# Design review: an antibody Fv against a Rhodomicrobium excisionase-family protein

The starting design is an antibody Fv that sits across helices and adjoining loops of its target, an excisionase-family DNA binding domain protein from Rhodomicrobium.

Target: MAQSTSEEKSPRFKPFFTVNELAARWGMSARHVRREIESGALQAHRFGKSIRIAAESVAIYEATRRT

Starting design: VH: QVQLVQSGAEVKKPGASVKVSCKAFGYTSTNYVIHWVRQAPGQGLEWVGWILLKNGATNYAQKFQGRVTMTRDTSISTAYMELSRLRSDDTAVYYCARNDGKYRLGVALDYWGQGTMVTVSS VL: DIQMTQSPSSVSASVGDRVTIACRASQSIFLYLNWYQQRPGKAPQLLIYAADILQSGVPSRFSGSGSGTDFTLTINSLQPEDFATYYCQQSYGPSLTFGGGTKLEIK

Co-folded model of the target and the binder:
């Protein structure tokens, strides 16, 4: 369910990333991030028309990847 | 060797705007993120936001939403931060800094510009 | 936003002392905690990233530890050049936040 955030209705202290924010974090294209979501490698949620990735999902993803 | 060089000090009146530049040297790619962090005199560090130089995507701290605009000019490897409707409590040193983009490390600001003092006084 | 609380706000110590600085997050940030040193009049410099990994060029007398919500920075043999303010910073979410700083004064 998409909804505008308000203090009464928003999850507090539960950070989410947009696709562009993750692309910036990783120095990768937004398309690469979307591919990781489509493949199931990266868990994402739909908040209305937008895609959001919970910070916990990002942490799990990053912990399972070695450089 | 990476260097971030910022524009010079600015003195502004309340209600005005200021635009600070940050030019990157030693880079050949625009796949990096420039963060902006400010520090009021005698105070701690406060994150303002970031811009991805490649496509201009931005993320702003909620406190600055609506007053800050970050832009870039990739032809000269330069990021800009503009803060509008200035108040006396916007007086601070404004730093640009780089995130090195390592997966496991999250965002760690490993290179910093020299800082730009912005003074807002009536 | 994730709140970062540092303690103490200032500490005085002698050359050769062991100093410990604490940082607490308002929620778990796993290992996404960085430490910075800022000498007077200078830009901050990264000391430690991912809670306990020393940045290149940082002396081994610096160390970091902790995970989740509670983190520490330790300086094991304080040197005169360590007079500075130290900041922690979380990078768990897309917005960054810094602790309020700990000013280390050398006697």
């Amino acid at each position: 369910m998409a909804q505008s955030t308000s203090e009464e209705k928003s999850p507090r202290f539960k950070p989410f990333f947009t696709v562009n924010e993750l692309a910036a974090r990783w120095g990768m294209s937004a398309r690469h991030v979307r591919r990781e979501i489509e493949s199931g490698a990266l868990q994402a949620h739909r908040f209305g028309k937008s895609i959001r990735i919970a910070a916990e999902s990002v942490a799990i993803y990053e912990a399972t990847r070695r450089t | 060797q990476v260097q971030l060089v910022q524009s010079g000090a600015e003195v502004k009146k309340p209600g005005a705007s200021v635009k600070v530049s940050c030019k990157a040297f030693g880079y050949t790619s625009t796949n990096y993120v420039i963060h902006w962090v400010r520090q009021a005199p005698g105070q701690g560090l406060e994150w303002v936001g970031w811009i991805l130089l490649k496509n201009g995507a931005t993320n702003y701290a909620q406190k600055f939403q609506g007053r800050v605009t970050m832009t870039r000019d990739t032809s000269i490897s330069t990021a800009y931060m503009e803060l509008s409707r200035l108040r006396s409590d916007d007086t601070a040193v404004y730093y640009c800094a780089r995130n090195d983009g390592k997966y496991r490390l999250g965002v760690a600001l490993d290179y910093w510009g020299q800082g730009t003092m912005v003074t807002v006084s009536s | 936003d994730i709140q970062m609380t540092q303690s103490p706000s200032s500490v005085s110590a002698s050359v050769g002392d062991r100093v410990t600085i604490a940082c607490r997050a308002s929620q778990s940030i796993f290992l996404y905690l960085n430490w910075y040193q800022q000498r007077p009049g200078k830009a901050p410099q990264l000391l430690i990233y991912a809670a306990d990994i020393l940045q290149s060029g940082v002396p081994s007398r610096f160390s970091g530890s902790g995970s989740g919500t509670d983190f520490t920075l330790t300086i094991n043999s304080l040197q005169p050049e360590d007079f500075a303010t130290y900041y922690c910073q979380q990078s768990y979410g897309p917005s960054l936040t810094f602790g309020g700083g700990t000013k280390l004064e050398i006697k």

None of these antibodies has been made or assayed, so every structure and outcome is computed. Numbering is sequential along each chain, and residues not marked heavy or light belong to the target.

Heavy Val33, Trp50 and Leu52 gather around target Ala24, while heavy Asn59 hydrogen-bonds to Glu21. In CDR-H3, heavy Tyr103 meets Met28, and heavy Arg104 lies near the similarly charged Arg66. Light CDR-L1 reaches Phe13, Ala59 and Glu62, and CDR-L3 spans the loop from Pro15 to Phe17 and the neighbouring helices.

## 1. Light Y92E

Light Y92E decreases predicted affinity relative to the starting design, which remains the template. In CDR-L3, light Tyr92 rests against Pro15, Ala55 and Glu56 and hydrogen-bonds to the Glu56 backbone. The variant cannot be placed reliably, but losing the ring and putting an acid beside Glu56 are plausible costs.

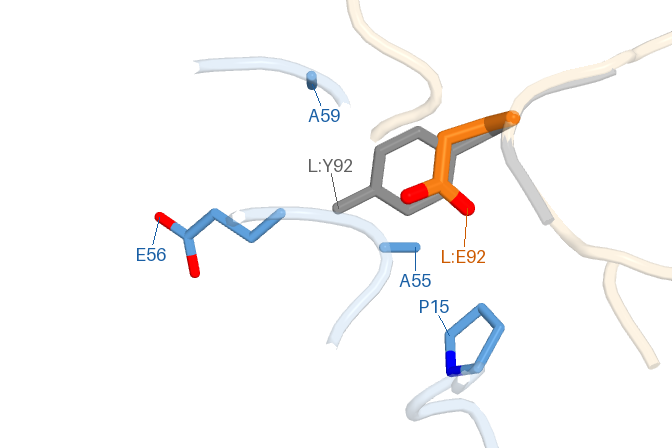
Light Y92E is overlaid on the template's pose near Pro15, Ala55 and Glu56, with the old side chain gray, the new one orange and target residues blue. Each close-up shows one of several predicted models, with close polar atoms joined by dashes; only those that persist from model to model count as bonds in the text.

## 2. Heavy L52F and Y103R

With heavy L52F and Y103R, predicted affinity increases greatly, and this variant becomes the template. In CDR-H2, heavy Phe52 covers Ala23 and Gly27 as well as Ala24, small residues that leave room for a flat ring. Heavy Arg103 meets Trp26, where tyrosine met Met28. Elsewhere, light Phe30 gains Glu56, light Gln27 loses its hold on Phe13, and light Tyr32 eases away from Glu62. This comparison alone cannot divide the credit.

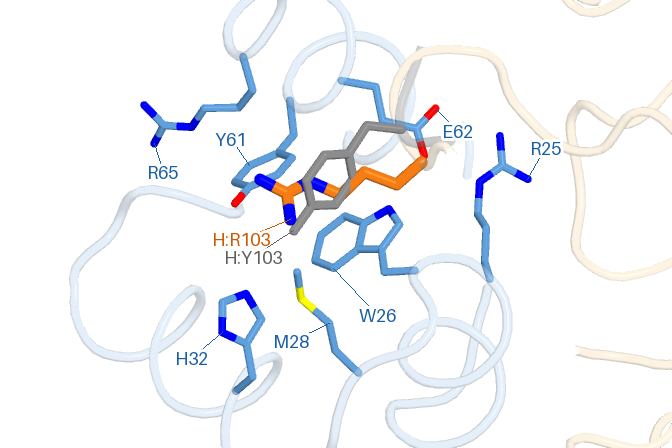
Heavy Y103R is shown near Arg25, Trp26 and Met28.

## 3. Light P94F

Light P94F makes a far poorer predicted binder. Light Pro94 nestles against Phe16, Phe17 and Glu21, whereas the variant has no dependable placement. Proline is compact and restricts the backbone, so phenylalanine may both crowd the site and loosen CDR-L3.

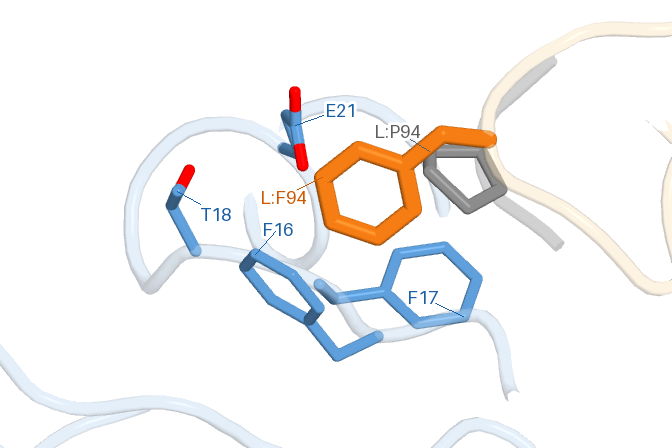
Light P94F is overlaid on the template's pose beside Phe16, Phe17 and Glu21.

## 4. Light Y92F and G93Q

Light Y92F with G93Q comes out behind in the prediction. Light Phe92 keeps the ring's contacts but lacks the hydroxyl that bonds to the Glu56 backbone. Light Gln93 presses against Pro15, which glycine only skims. The cost could lie in the missing bond or in adding a side chain at a close approach.

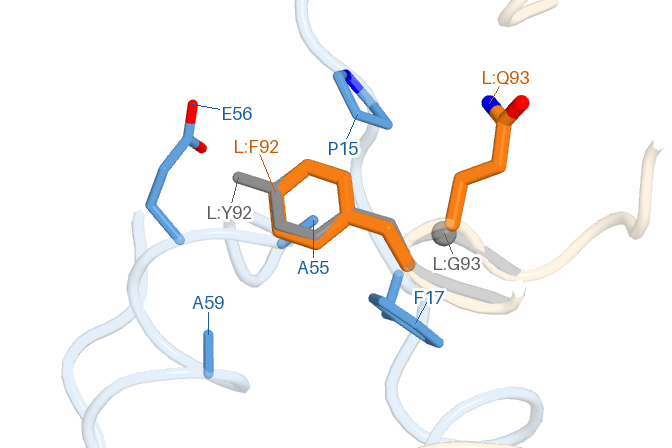
Light Y92F and G93Q appear with Pro15, Ala55 and Glu56.

## 5. Heavy K54T and light P94F

Predicted affinity decreases sharply with heavy K54T and light P94F. Heavy Lys54 in CDR-H2 only grazes Met28 and Ser29, and the variant's pose is uncertain. Light P94F is damaging enough alone to explain the result, leaving the threonine's effect unknown.

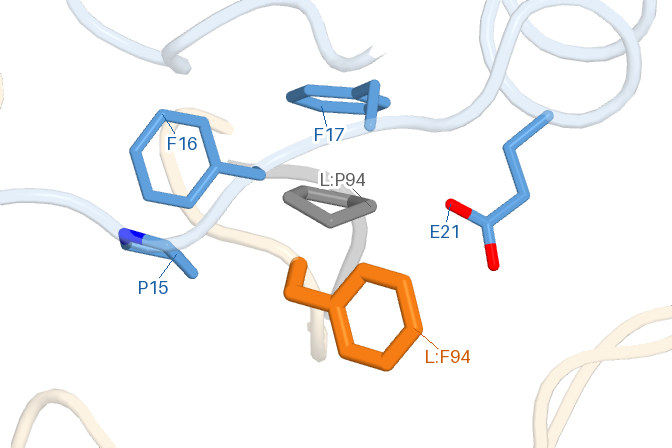
Light P94F is shown with Pro15, Phe16, Phe17 and Glu21.

## 6. Heavy N59Y and light Y92D

Heavy N59Y with light Y92D falls far behind in the prediction. The mutations replace the side chains that bond to Glu21 and the Glu56 backbone, and no trustworthy pose emerges. Aspartate probably shares glutamate's problems at light 92, although its effect is not isolated.

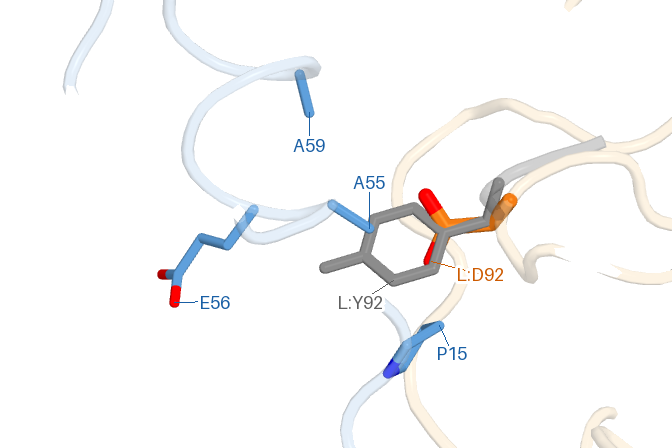
Light Y92D is overlaid on the template's pose near Pro15, Ala55 and Glu56.

## 7. Heavy R103Y

Heavy R103Y leaves predicted affinity about the same, and the template keeps arginine. Either side chain lies against Trp26. Since this reverses half of variant 2, that gain appears to come mainly from heavy L52F.

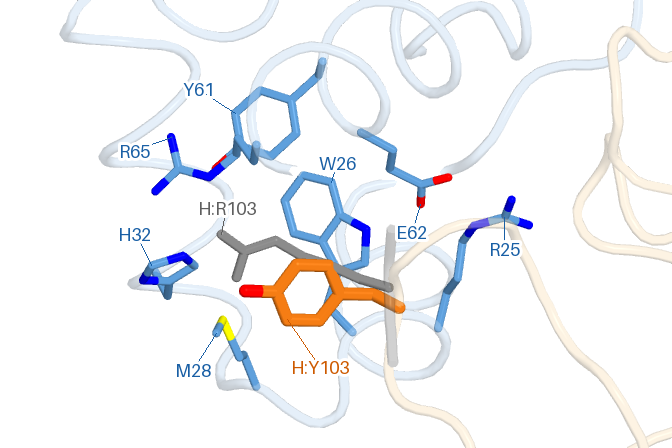
Heavy R103Y appears beside Trp26 and Met28.

## 8. Heavy W50V

Heavy W50V is a much poorer predicted binder. The CDR-H2 tryptophan spans Glu21 and Ala24, one helical turn apart, while valine scarcely reaches Ala24. New contacts elsewhere, including heavy Phe52 with Met28 and a backbone hydrogen bond from heavy Gly106 to Glu62, do not compensate. This helix face seems to need a broad side chain.

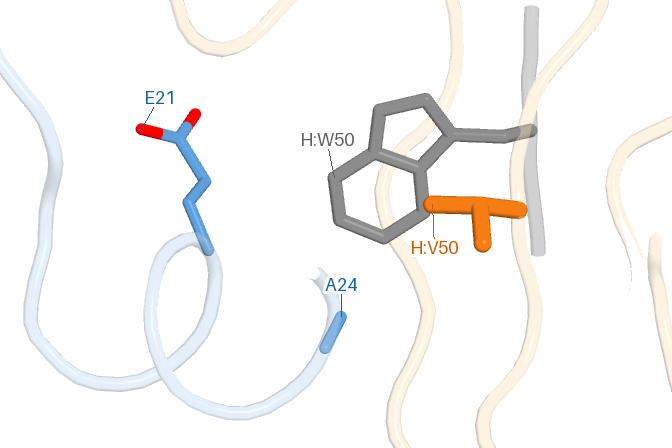
Heavy W50V is shown with Glu21 and Ala24.

## 9. Light Y92N

With light Y92N, predicted affinity decreases steeply. The binding geometry is unresolved, but asparagine is neutral, so charge repulsion cannot explain every loss at this position. The missing ring against Pro15 and Ala55 is a likelier common cause.

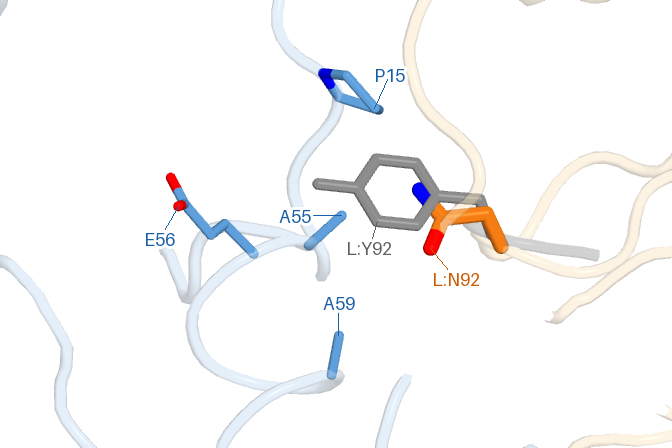
Light Y92N is overlaid on the template's pose beside Pro15, Ala55 and Glu56.

## 10. Light Y92V

Light Y92V comes out far behind in the prediction. Valine makes a backbone hydrogen bond to Arg25 but gives up tyrosine's contacts with Pro15, Ala55 and Glu56. Hydrophobicity without the ring's reach appears insufficient.

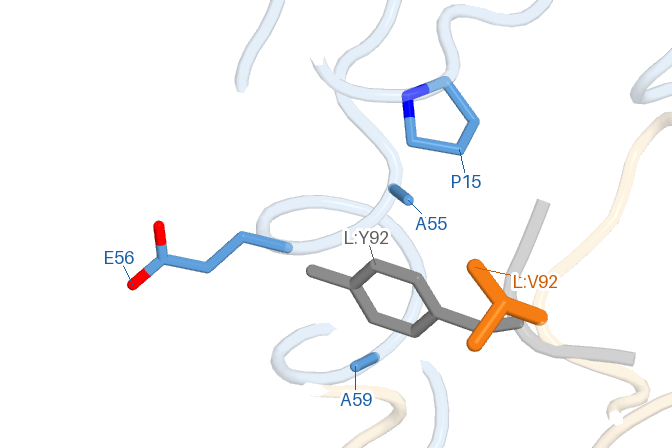
Light Y92V appears with Pro15, Ala55 and Glu56.

## 11. Heavy W50H and light P94H

Together, heavy W50H and light P94H give a far poorer predicted binder. Both original residues touch Glu21, and neither histidine can be located with confidence. A smaller, more polar ring at heavy 50 and the loss of proline at light 94 could each contribute.

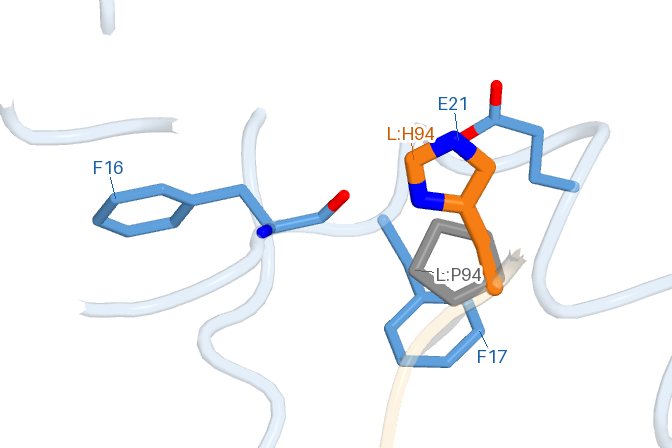
Light P94H is shown beside Phe16, Phe17 and Glu21.

## 12. Light Y32N and P94W

Light Y32N with P94W greatly decreases predicted affinity. In the template, light Tyr32 of CDR-L1 touches Ala59 and hydrogen-bonds to Glu62. The variant's contacts are uncertain, but the result resembles light P94F, suggesting that bulk beside Phe16 and Phe17 is again a problem.

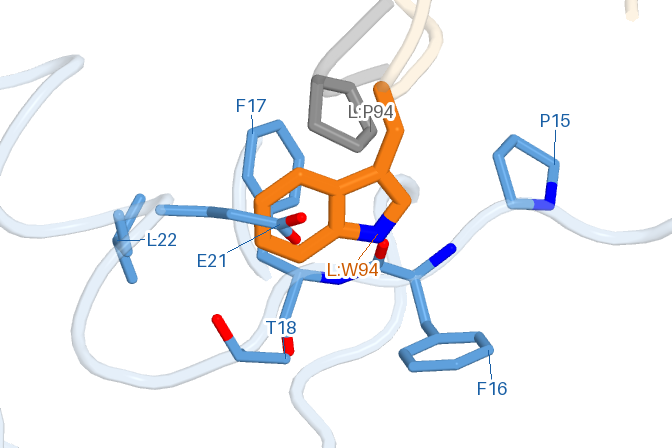
Light P94W is overlaid on the template's pose near Phe16, Phe17 and Glu21.

## 13. Heavy V33Y and light G93T

The prediction puts heavy V33Y with light G93T behind the template. Heavy Tyr33 in CDR-H1 keeps Ala24 and adds Arg25, light Thr93 leans on Pro15, and light Gln27 and Tyr32 regain their starting contacts. These gains do not explain the loss, though both variants that replace light Gly93 fall behind.

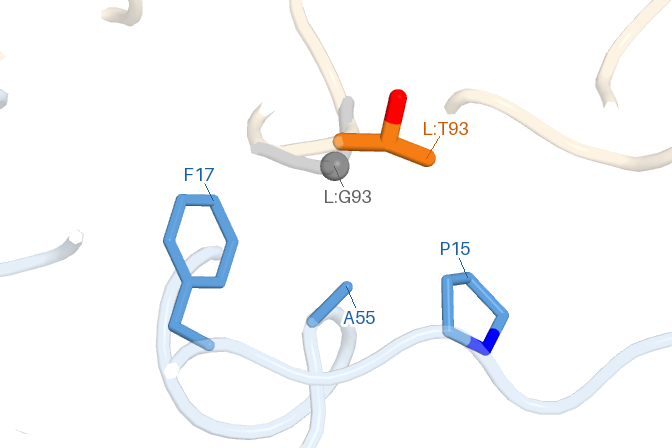
Light G93T appears with Pro15, Phe17 and Ala55.

## 14. Heavy F52W and light Q27Y

Heavy F52W with light Q27Y is a better predicted binder and becomes the template. Heavy Trp52 covers the same Ala23, Ala24 and Gly27 patch with a larger ring. In CDR-L1, light Tyr27 settles against Pro15, which glutamine only brushes, and light Tyr32 closes up to Glu62 again. Aromatic faces suit both flat patches and proline rings, so either mutation may be responsible.

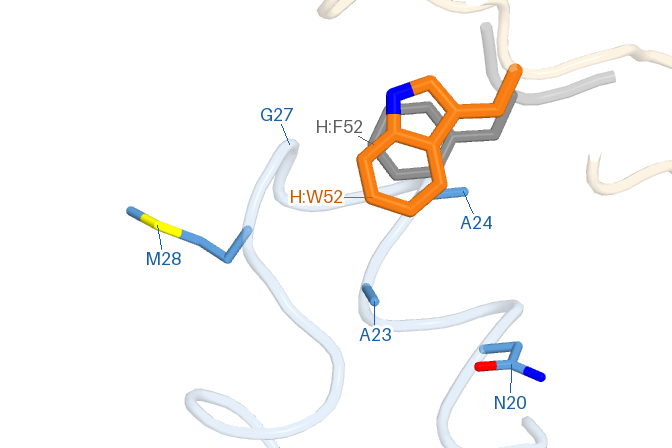
Heavy F52W is shown with Ala23, Ala24 and Gly27.

## 15. Light Y32L and Y92F

Light Y32L with Y92F comes out roughly level in the prediction and is not carried forward. Light Leu32 loses the Glu62 hydrogen bond and makes little contact. Light Phe92 loses the bond to the Glu56 backbone but lies against Pro15, Ala55, Glu56 and Ala59. The losses may be offset elsewhere: heavy Leu105 meets Ala63, heavy Gly106 bonds to Glu62, and light Tyr27 bonds to Glu56.

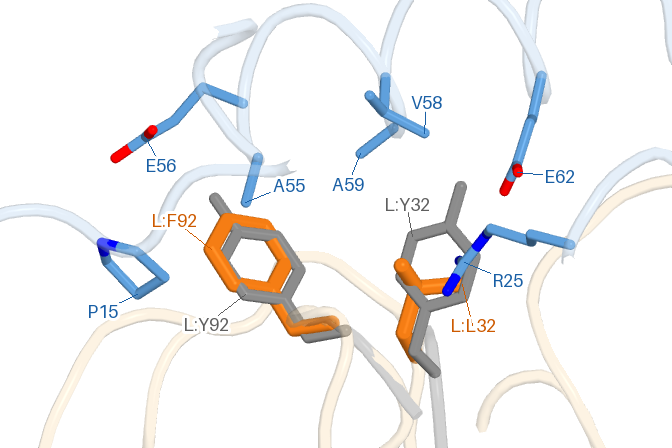
Light Y32L and Y92F appear with Pro15, Glu56, Ala59 and Glu62.

## 16. Heavy R104W

Heavy R104W increases predicted affinity and joins the template. Arginine only skirts Glu62 and Arg65, whereas tryptophan fits among Trp26, Met28, Tyr61, Glu62 and Arg65 and makes a backbone hydrogen bond to Arg66. It probably helps by filling a partly hydrophobic site and removing a positive charge near the target's arginines. Heavy Arg103 also gains Met28 and a bond to the Trp26 backbone, while light Tyr27 reaches Lys14.

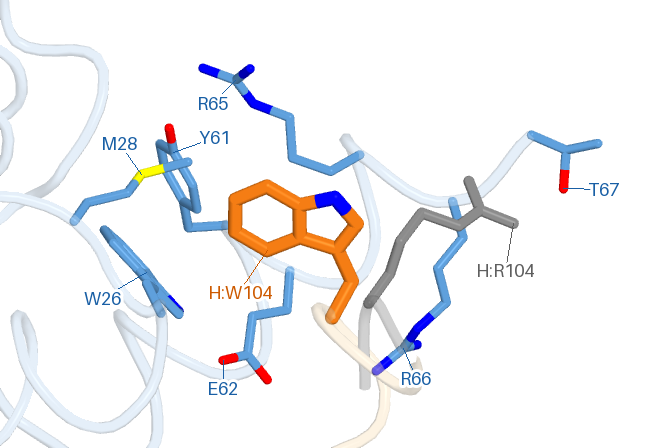
Heavy R104W is shown among Trp26, Met28, Tyr61, Glu62, Arg65 and Arg66.

## 17. Heavy W50Y and W52V

Predicted affinity holds about steady with heavy W50Y and W52V, so the template is unchanged. Both new residues keep Ala24, but contacts with Glu21, Ala23 and Gly27 lapse. The contacts do not explain this tolerance. Tyrosine may preserve enough aromatic surface at heavy 50, and a ring at heavy 52 may matter less in this setting.

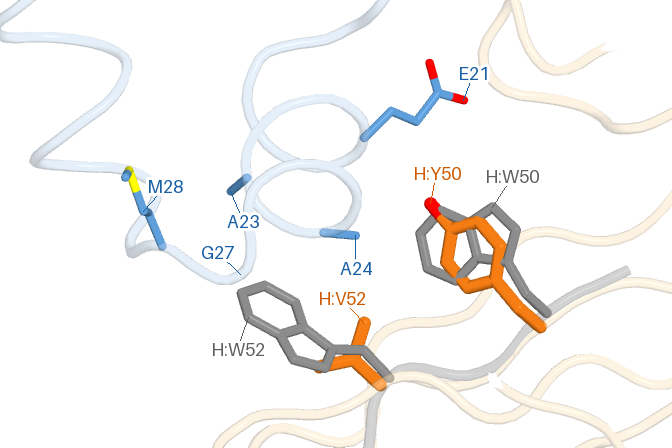
Heavy W50Y and W52V appear with Glu21, Ala23, Ala24 and Gly27.

## 18. Heavy W104A and light P94T

Heavy W104A with light P94T is a far poorer predicted binder. Alanine vacates the tryptophan's site, leaving a glancing contact with Glu62, and heavy Arg103 loses its Trp26 bond and Met28 contact. Light Thr94 keeps Phe17 and Glu21 but loses Phe16. Both mutations plausibly contribute.

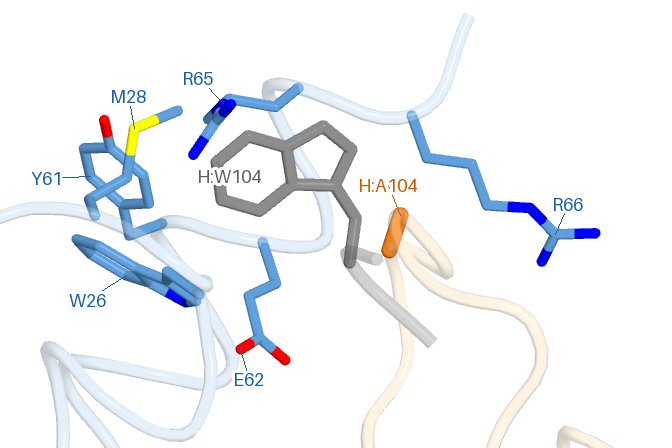
Heavy W104A is shown with Trp26, Met28, Tyr61 and Glu62.

## The resulting design

The best design is variant 16, which carries heavy L52W, Y103R and R104W and light Q27Y relative to the start. It comes out far ahead of the start in the prediction, with a confidently modelled interface.

Final design: VH: QVQLVQSGAEVKKPGASVKVSCKAFGYTSTNYVIHWVRQAPGQGLEWVGWIWLKNGATNYAQKFQGRVTMTRDTSISTAYMELSRLRSDDTAVYYCARNDGKRWLGVALDYWGQGTMVTVSS VL: DIQMTQSPSSVSASVGDRVTIACRASYSIFLYLNWYQQRPGKAPQLLIYAADILQSGVPSRFSGSGSGTDFTLTINSLQPEDFATYYCQQSYGPSLTFGGGTKLEIK

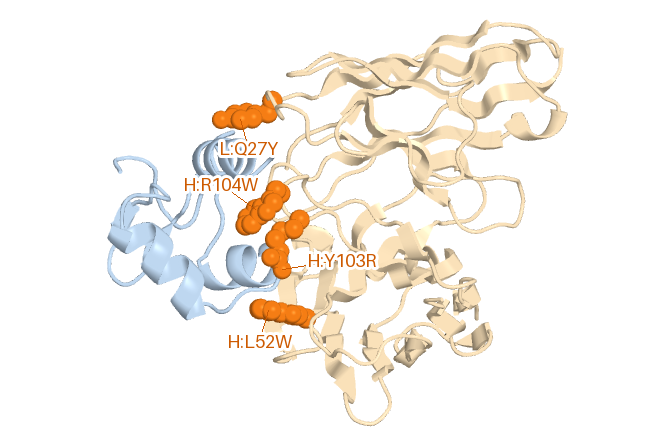
The final complex shows the target in pale blue and the binder in pale orange, with side chains that differ from the start as orange spheres.

## What this target wants from a binder

On the heavy chain, the predictions favor tryptophan at 104, between target Trp26, Met28 and Tyr61, and a large aromatic at 50 against Ala24. A ring at heavy 52 suits the patch around Ala23 and Gly27, although valine is tolerated alongside heavy Tyr50 and Trp104. Heavy 103 accepts arginine or tyrosine in the one setting where they are compared directly.

On the light chain, they favor an aromatic at 92 against Pro15 and Ala55, and proline at 94 against Phe16 and Phe17. Glycine at light 93 and tyrosine at light 27 are reasonable choices, though supported only by paired mutations. The changes to avoid are acidic or short side chains at light 92, bulky ones at light 94, and shrinking heavy 50 to valine.